One arginine on our target does double duty in the starting complex: its charged tip pairs with acidic side chains of the binder, while the rest of its side chain offers a surface to pack against. The target is a DUF2267 domain-containing protein from Sporichthya, and the design is a 67-residue minibinder with two helices. Nothing here has been tested at the bench, so every structure and every effect on binding is a model's prediction.

Our target: MDQDEFIEQVRIRARLSSRSEVERAIAAALETLGEAMANSAAVSLASKLPGEIGDHLRRTAADPEVPRIPIEQFFARVAEREGVPRHAAITHSTAVLKVAGEARRSAPTYVSAESGLSFANLFSGFFGAAARSA

Our starting binder: MTEEELMDEIIDFTLEWAIQYGALLLAGASEEAIKKFMADKFKKLKELEKKYEEFVKEKKEKEAKKQ

Modelled complex:
Amino acid sequence: MDQDEFIEQVRIRARLSSRSEVERAIAAALETLGEAMANSAAVSLASKLPGEIGDHLRRTAADPEVPRIPIEQFFARVAEREGVPRHAAITHSTAVLKVAGEARRSAPTYVSAESGLSFANLFSGFFGAAARSA
Amino acid sequence: MTEEELMDEIIDFTLEWAIQYGALLLAGASEEAIKKFMADKFKKLKELEKKYEEFVKEKKEKEAKKQ
Repeated sequence: MDQDEFIEQVRIRARLSSRSEVERAIAAALETLGEAMANSAAVSLASKLPGEIGDHLRRTAADPEVPRIPIEQFFARVAEREGVPRHAAITHSTAVLKVAGEARRSAPTYVSAESGLSFANLFSGFFGAAARSA
Repeated sequence: MTEEELMDEIIDFTLEWAIQYGALLLAGASEEAIKKFMADKFKKLKELEKKYEEFVKEKKEKEAKKQ
């Protein structure tokens, strides 16, 4: 799946009409996912996303200054980033996550192997902060 | 199980958790239904964490026995 196809698939599922709305929805959802997802898992997923789409996820997942958020805060955080009501953020972000999952399954395996499936990166905690919140 | 398979399981679980949570919220699911859903997901998360820890431990033990 290339970047234009990714954007089109999100547009259809989110029922958005403008490309700028779709791009904001993608950015908000993936930046927030990088705050919620385990660092290694987020980096692995980002490596399988087309073009510059994965950069949104890497921006938060790879930044040590960004604190992890619990799943319960996910949609509120997306809504803040996107500048939309909570229910729209839910619709938009779940569309983005579904398309990201589809893109991952269609990606070449060699890209995944090169992105470094290191055990060490999973020790920082699943869904962030596990070692910090003890 | 391979390292890649475990990573795929973690990614799939994470995405499905968020997607399913969103669907419950949009459907107007009760507070009780959401609490039950979250409890089941946290239980699965702990299982995945243990699975990952066991995978790392076994790999280190195999490497330590290479003499």

That arginine is the target's Arg104, met by the binder's Asp8, Ile11 and Asp12. The binder's first helix makes most of the contacts, running from the target's Ser40 and Ala41, past Leu97, to Phe75 and Ile90. Every edit is to the binder, and each variant is built on, and compared with, the current lead, our best design so far.

We begin with Val56Ala, which, according to the prediction, binds no differently from the starting design. Neither side chain keeps a steady hold on the target from this spot on the second helix, so trimming it has little to disturb.

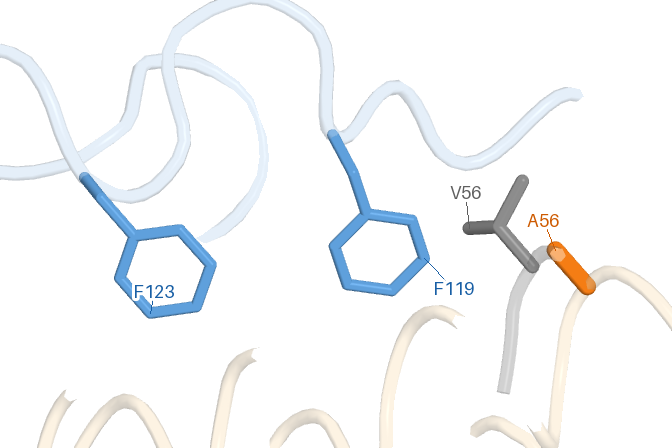
Val56Ala near the target's Phe119 and Phe123, with the old side chain gray, the new one orange and target residues blue. Each close-up shows one of several predicted models, with close polar atoms joined by dashes; the text follows the consensus of the predictions, so the two can differ.

Next come Glu4Lys, Ile19Leu and Phe55Ile together, and the predicted result is a setback. Glu4 only grazes the target's Lys48, Thr109 and Ser112, whereas the lysine rests against Thr109. Leu19 keeps the isoleucine's contacts with the target's Leu97 and Lys98 and adds Thr94, while position 55 stays unengaged. A positive charge near Lys48 may be unwelcome, but we cannot single out one edit.

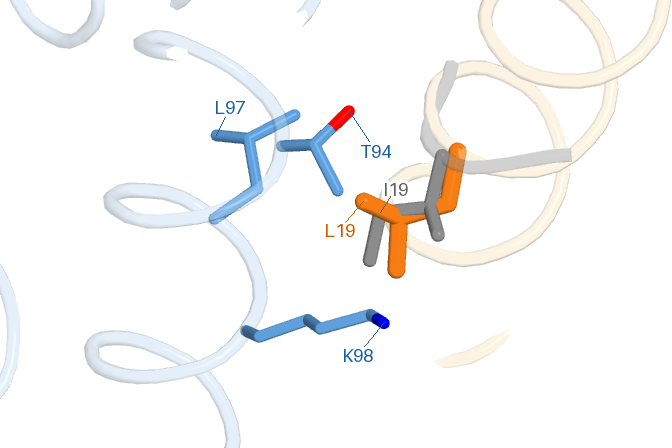
Ile19Leu with the target's Thr94, Leu97 and Lys98.

Glu3Leu likely makes the binder neither tighter nor looser. This first-helix position trades the target's Leu117 for Phe119. Leucine is a natural neighbor for an aromatic ring, but swapping one contact for another seems to yield nothing.

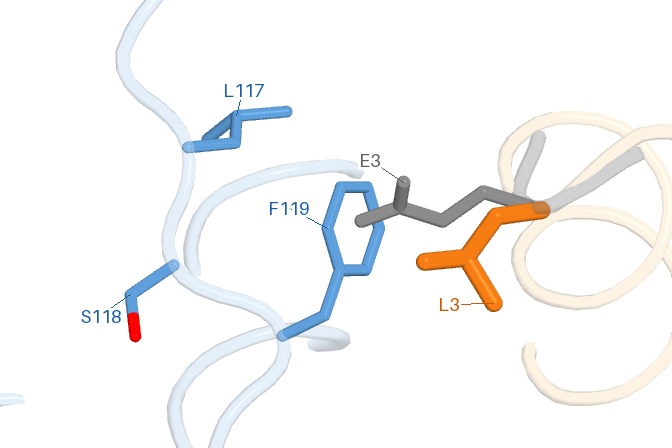
Glu3Leu with the target's Leu117, Ser118 and Phe119.

Phe55Ile on its own is probably neutral for binding. Neither residue engages the target, although the binder's Leu45 lets go of the target's Phe127, and its Tyr52 of Leu122. This shifts suspicion for the earlier setback toward Glu4Lys or Ile19Leu. The starting design is still our lead.

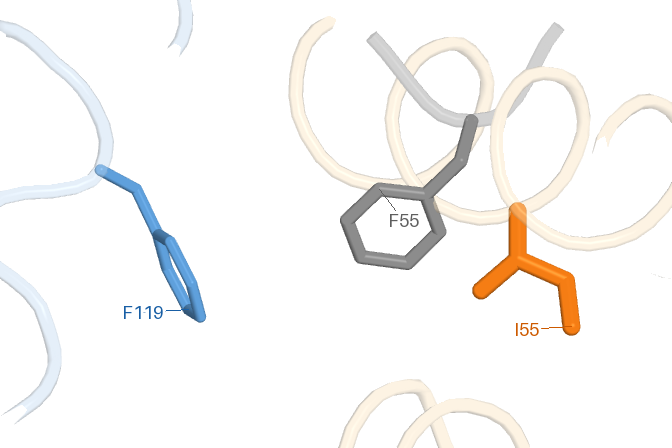
Phe55Ile beside the target's Phe119.

Introducing Ala18Ile is predicted to raise binding. The alanine, midway along the first helix, only brushes the target's Ile71, Phe75, Thr94 and Leu97. Isoleucine settles against Ile71, Phe74, Phe75 and Leu97, so a reasonable inference is that it fills hydrophobic space a methyl group leaves empty.

The binder also repositions. Its Tyr21 gains a hydrogen bond to the backbone of the target's Glu72, while some packing on the target's Met37, Phe119 and Phe127 is lost. We carry Ala18Ile forward in the current lead.

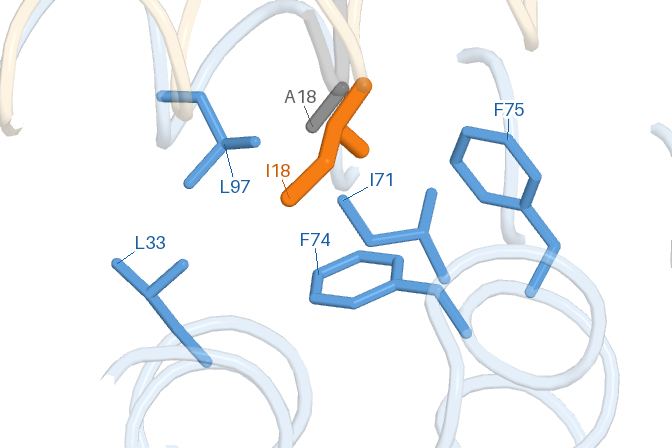
Ala18Ile among the target's Leu33, Ile71, Phe74, Phe75 and Leu97.

In the Leu25Ile variant, the modelled interaction is preserved. The pose moves, but either isomer, late in the first helix, lies against the target's Phe75 and Ile90. This patch appears indifferent to where the side chain branches.

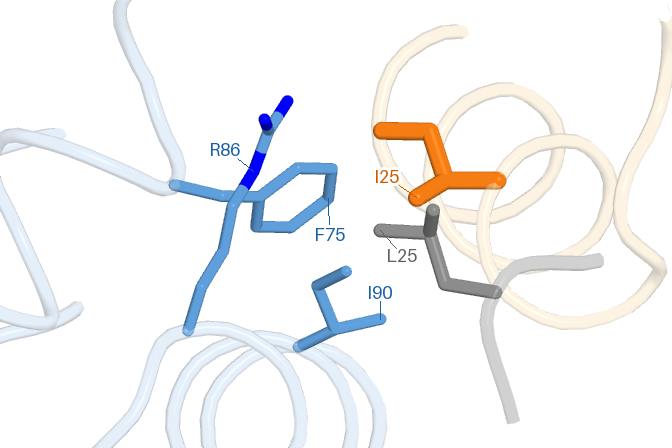
Leu25Ile with the target's Phe75, Arg86 and Ile90.

With Glu3Ala, Glu4Leu and Glu53Arg combined, the prediction is binding much like the current lead's. In that lead, Glu4 forms a salt bridge with the target's Lys48. Leucine gives it up, and the other edits remove faint contacts with the target's Ala120 and Arg132. The pose shifts, and the bridge looks dispensable in this combination, perhaps because the binder's Asp8 also pairs with Lys48.

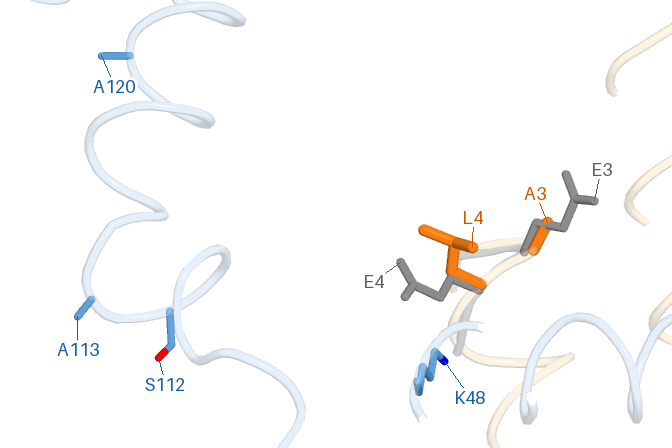
Glu4Leu and Glu3Ala near the target's Lys48, Ser112, Ala113 and Ala120.

Take Glu3Ala alone, and the computed verdict is again a neutral change. Only the glancing contact with the target's Ala120 disappears. Since glutamate, leucine and alanine all serve, position 3 seems to contribute little.

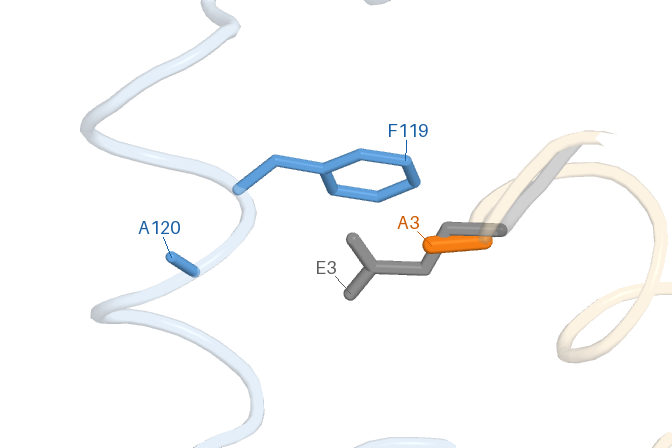
Glu3Ala near the target's Phe119 and Ala120.

Tyr21Lys, Lys46Ile and Glu53Asp together likely make a far looser binder. Tyr21 lays its ring against the target's Ile71, Glu72 and Phe75. Lysine keeps the hydrogen bond to the Glu72 backbone and the contact with Phe75, but loses the remaining packing. The binder shifts, and its Asp8 parts from the target's Lys48.

Position 46 makes no steady contact either way, and Glu53 gives up only a marginal one. That points to the missing ring, since a slender, charged chain covers a hydrophobic surface poorly, though this variant does not isolate it.

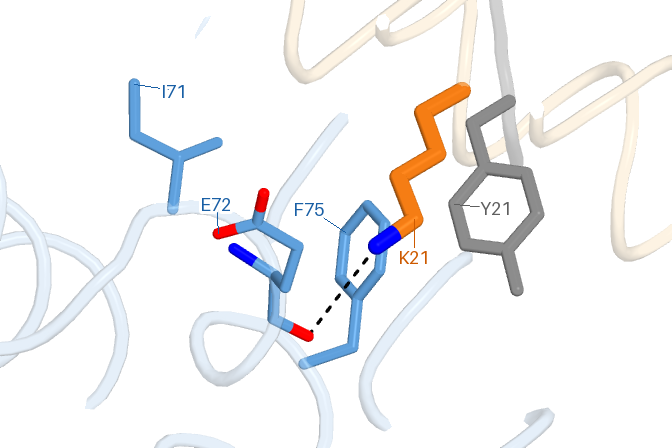
Tyr21Lys with the target's Ile71, Glu72 and Phe75.

Now Met38Asn, Phe42Arg and Glu53Ile, all on the second helix, give what is probably a better binder. Met38 touches the target's Ile71 and Glu72, and the smaller asparagine keeps only Glu72. Phe42 has no steady partner, but arginine forms a salt bridge with that same glutamate. Ile53 reaches the target's Phe127, where Glu53 merely skims Arg132.

Opposite charges meeting and an aliphatic side chain finding an aromatic ring are both plausible gains. The pose also moves, and we cannot divide the credit. All three edits join Ala18Ile in the current lead.

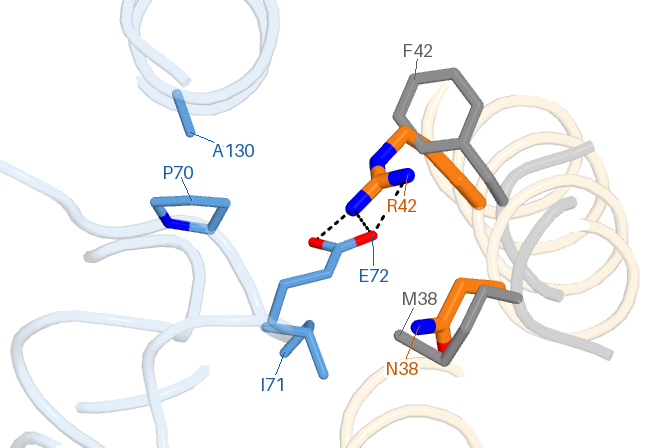
Met38Asn and Phe42Arg near the target's Pro70, Ile71, Glu72 and Ala130.

Introducing Val56Leu is expected to leave binding intact. Even the longer side chain finds no steady partner, and the binder's Ile19 slips off the target's Thr94 at no evident cost. Position 56 appears to tolerate both shrinking and growing.

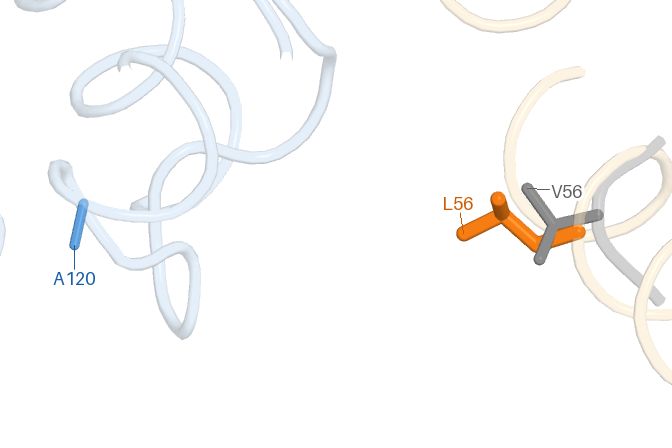
Val56Leu beside the target's Ala120.

When we try Leu25Ile on this newer lead, the predicted interaction again holds steady. Both residues contact the target's Phe75 and Ile90, as before, and we keep the leucine.

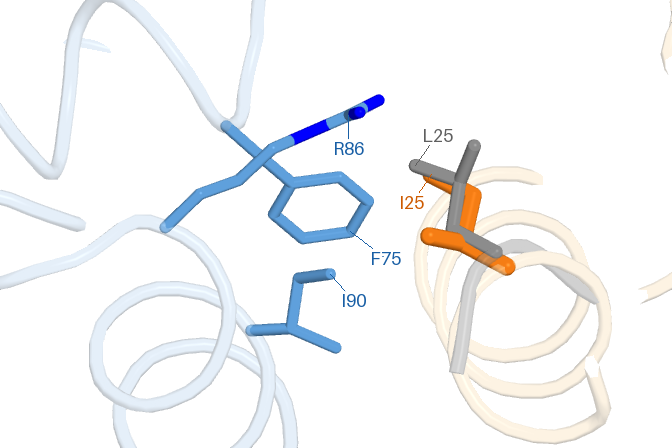
Leu25Ile in the newer background, with the target's Phe75, Arg86 and Ile90.

According to the prediction, Tyr52Ile binds worse than the current lead. This second-helix tyrosine touches the target's Phe119 and Leu122 in the starting design, but it has no steady partner in the current lead, and neither does isoleucine. The contacts do not explain the drop, so we retain tyrosine without knowing its role.

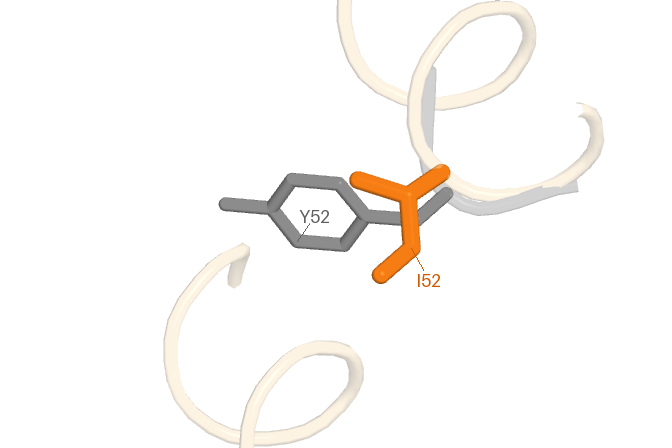
Tyr52Ile, with the old binder laid onto the new pose and no target residue close enough to draw.

For Leu15Met, the modelled outcome is a neutral change. Methionine is flexible and similar in bulk to leucine, and it meets the same target residues, Leu33 and Leu97. Nearby, the binder's Ile11 loses its packing on the target's Arg104, and Asp12 its salt bridge with Arg105, without an apparent penalty.

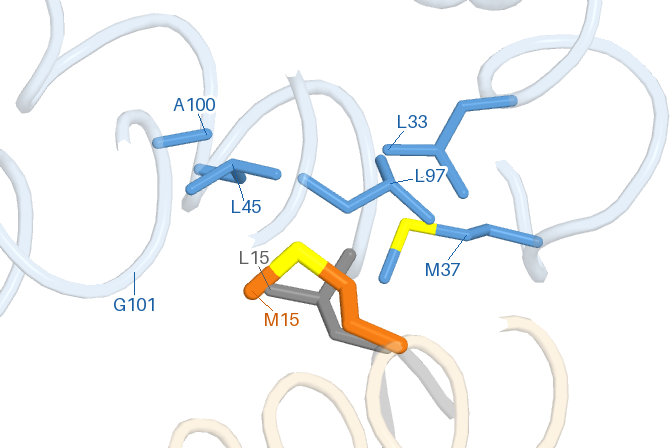
Leu15Met among the target's Leu33, Met37, Leu45, Leu97, Ala100 and Gly101.

Ile11Tyr, Ile18Val and Ile19Val, all on the first helix, likely loosen binding. Tyr11 keeps the target's Ala41 and Arg104, hydrogen-bonds to the Ala41 backbone, and exchanges Ser44 and Leu45 for Met37 and Phe126. Val18 loses the target's Ile71 while picking up Phe127, and Val19 no longer reaches Leu97.

As the pose shifts, the binder's Met7 leaves the target's Ser40 and Ala41, and Asp8 loses its bridge to Lys48. Enlarging one side chain while shortening two others may spoil the seating of the helix, whatever the new hydrogen bond offers, but no edit can be blamed individually.

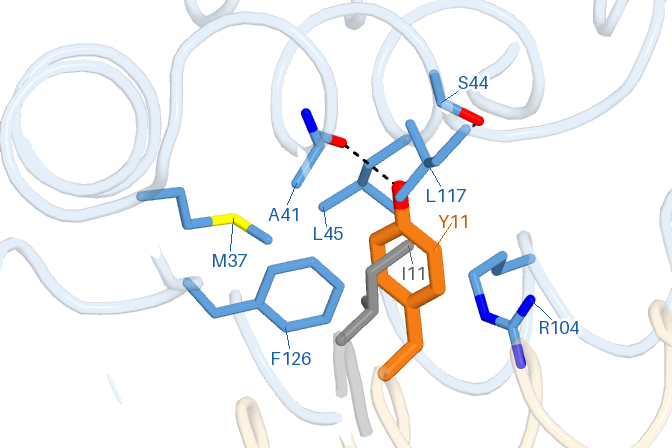
Ile11Tyr with the target's Met37, Ala41, Ser44, Leu45, Arg104, Leu117 and Phe126.

Met7Tyr, Leu26Tyr and Lys59Ile probably make a worse binder. Tyr7 keeps the target's Ser40 and Ala41 and adds Ser44, which the binder's Ile11 loses. Where Leu26 sits firmly against the target's His87 and Ile90, tyrosine only grazes them and Thr91. Position 59 stays out of contact, and the bridge from the binder's Asp12 to the target's Arg105 goes. Rigid rings may fit these ends of the helix less well than aliphatic chains, though again the effects are entangled.

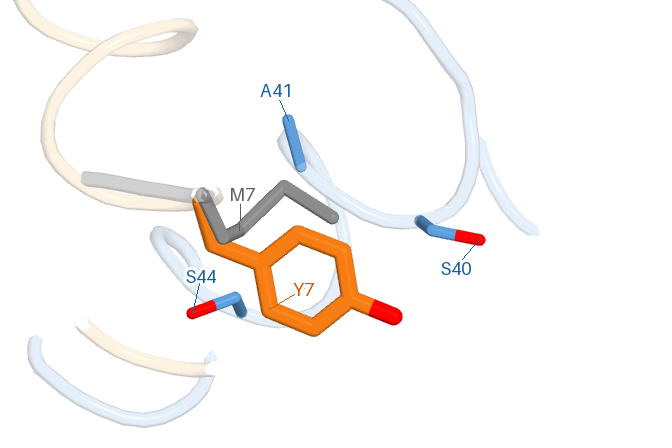
Met7Tyr with the target's Ser40, Ala41 and Ser44, the old binder laid onto the new pose.

Our best design overall therefore carries Ala18Ile, Met38Asn, Phe42Arg and Glu53Ile. It is predicted to bind better than the starting design, with a confidently modelled interface.

Its sequence: MTEEELMDEIIDFTLEWIIQYGALLLAGASEEAIKKFNADKRKKLKELEKKYIEFVKEKKEKEAKKQ

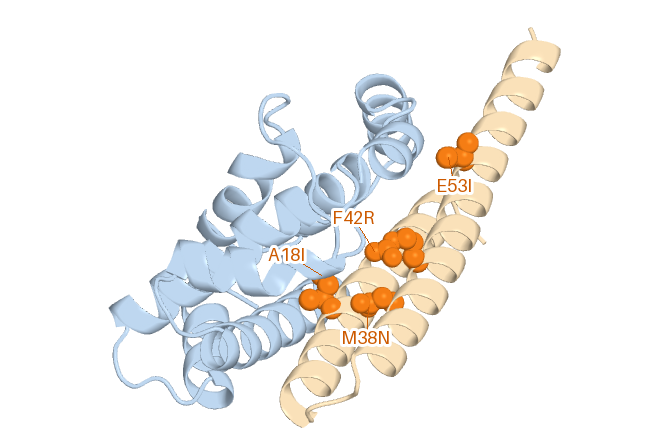
The whole final complex, with the target pale blue, the binder pale orange and side chains that differ from the start as orange spheres.

So what does this target want? The predictions favor a hydrophobic stripe along the binder's first helix. The clearest evidence is for isoleucine at 18, against the target's Ile71, Phe74, Phe75 and Leu97. Around it, they favor keeping Tyr21 and the aliphatic side chains of Met7, Ile11, Ile19 and Leu26, with leucine or methionine at 15 and leucine or isoleucine at 25.

Beside that stripe, the binder's Asp8 and Asp12 complement the target's Lys48, Arg104 and Arg105. On the second helix, the favored set is Asn38 and Arg42 facing the target's Glu72, with Ile53 on Phe127. Binder positions 3, 55 and 56 tolerate the edits tried.

The predictions argue against replacing Tyr52 with isoleucine. On the weaker evidence of combined edits, they also discourage lysine at 4 or, especially, at 21, tyrosine at 7, 11 or 26, valine at 18 or 19, and leucine at 19.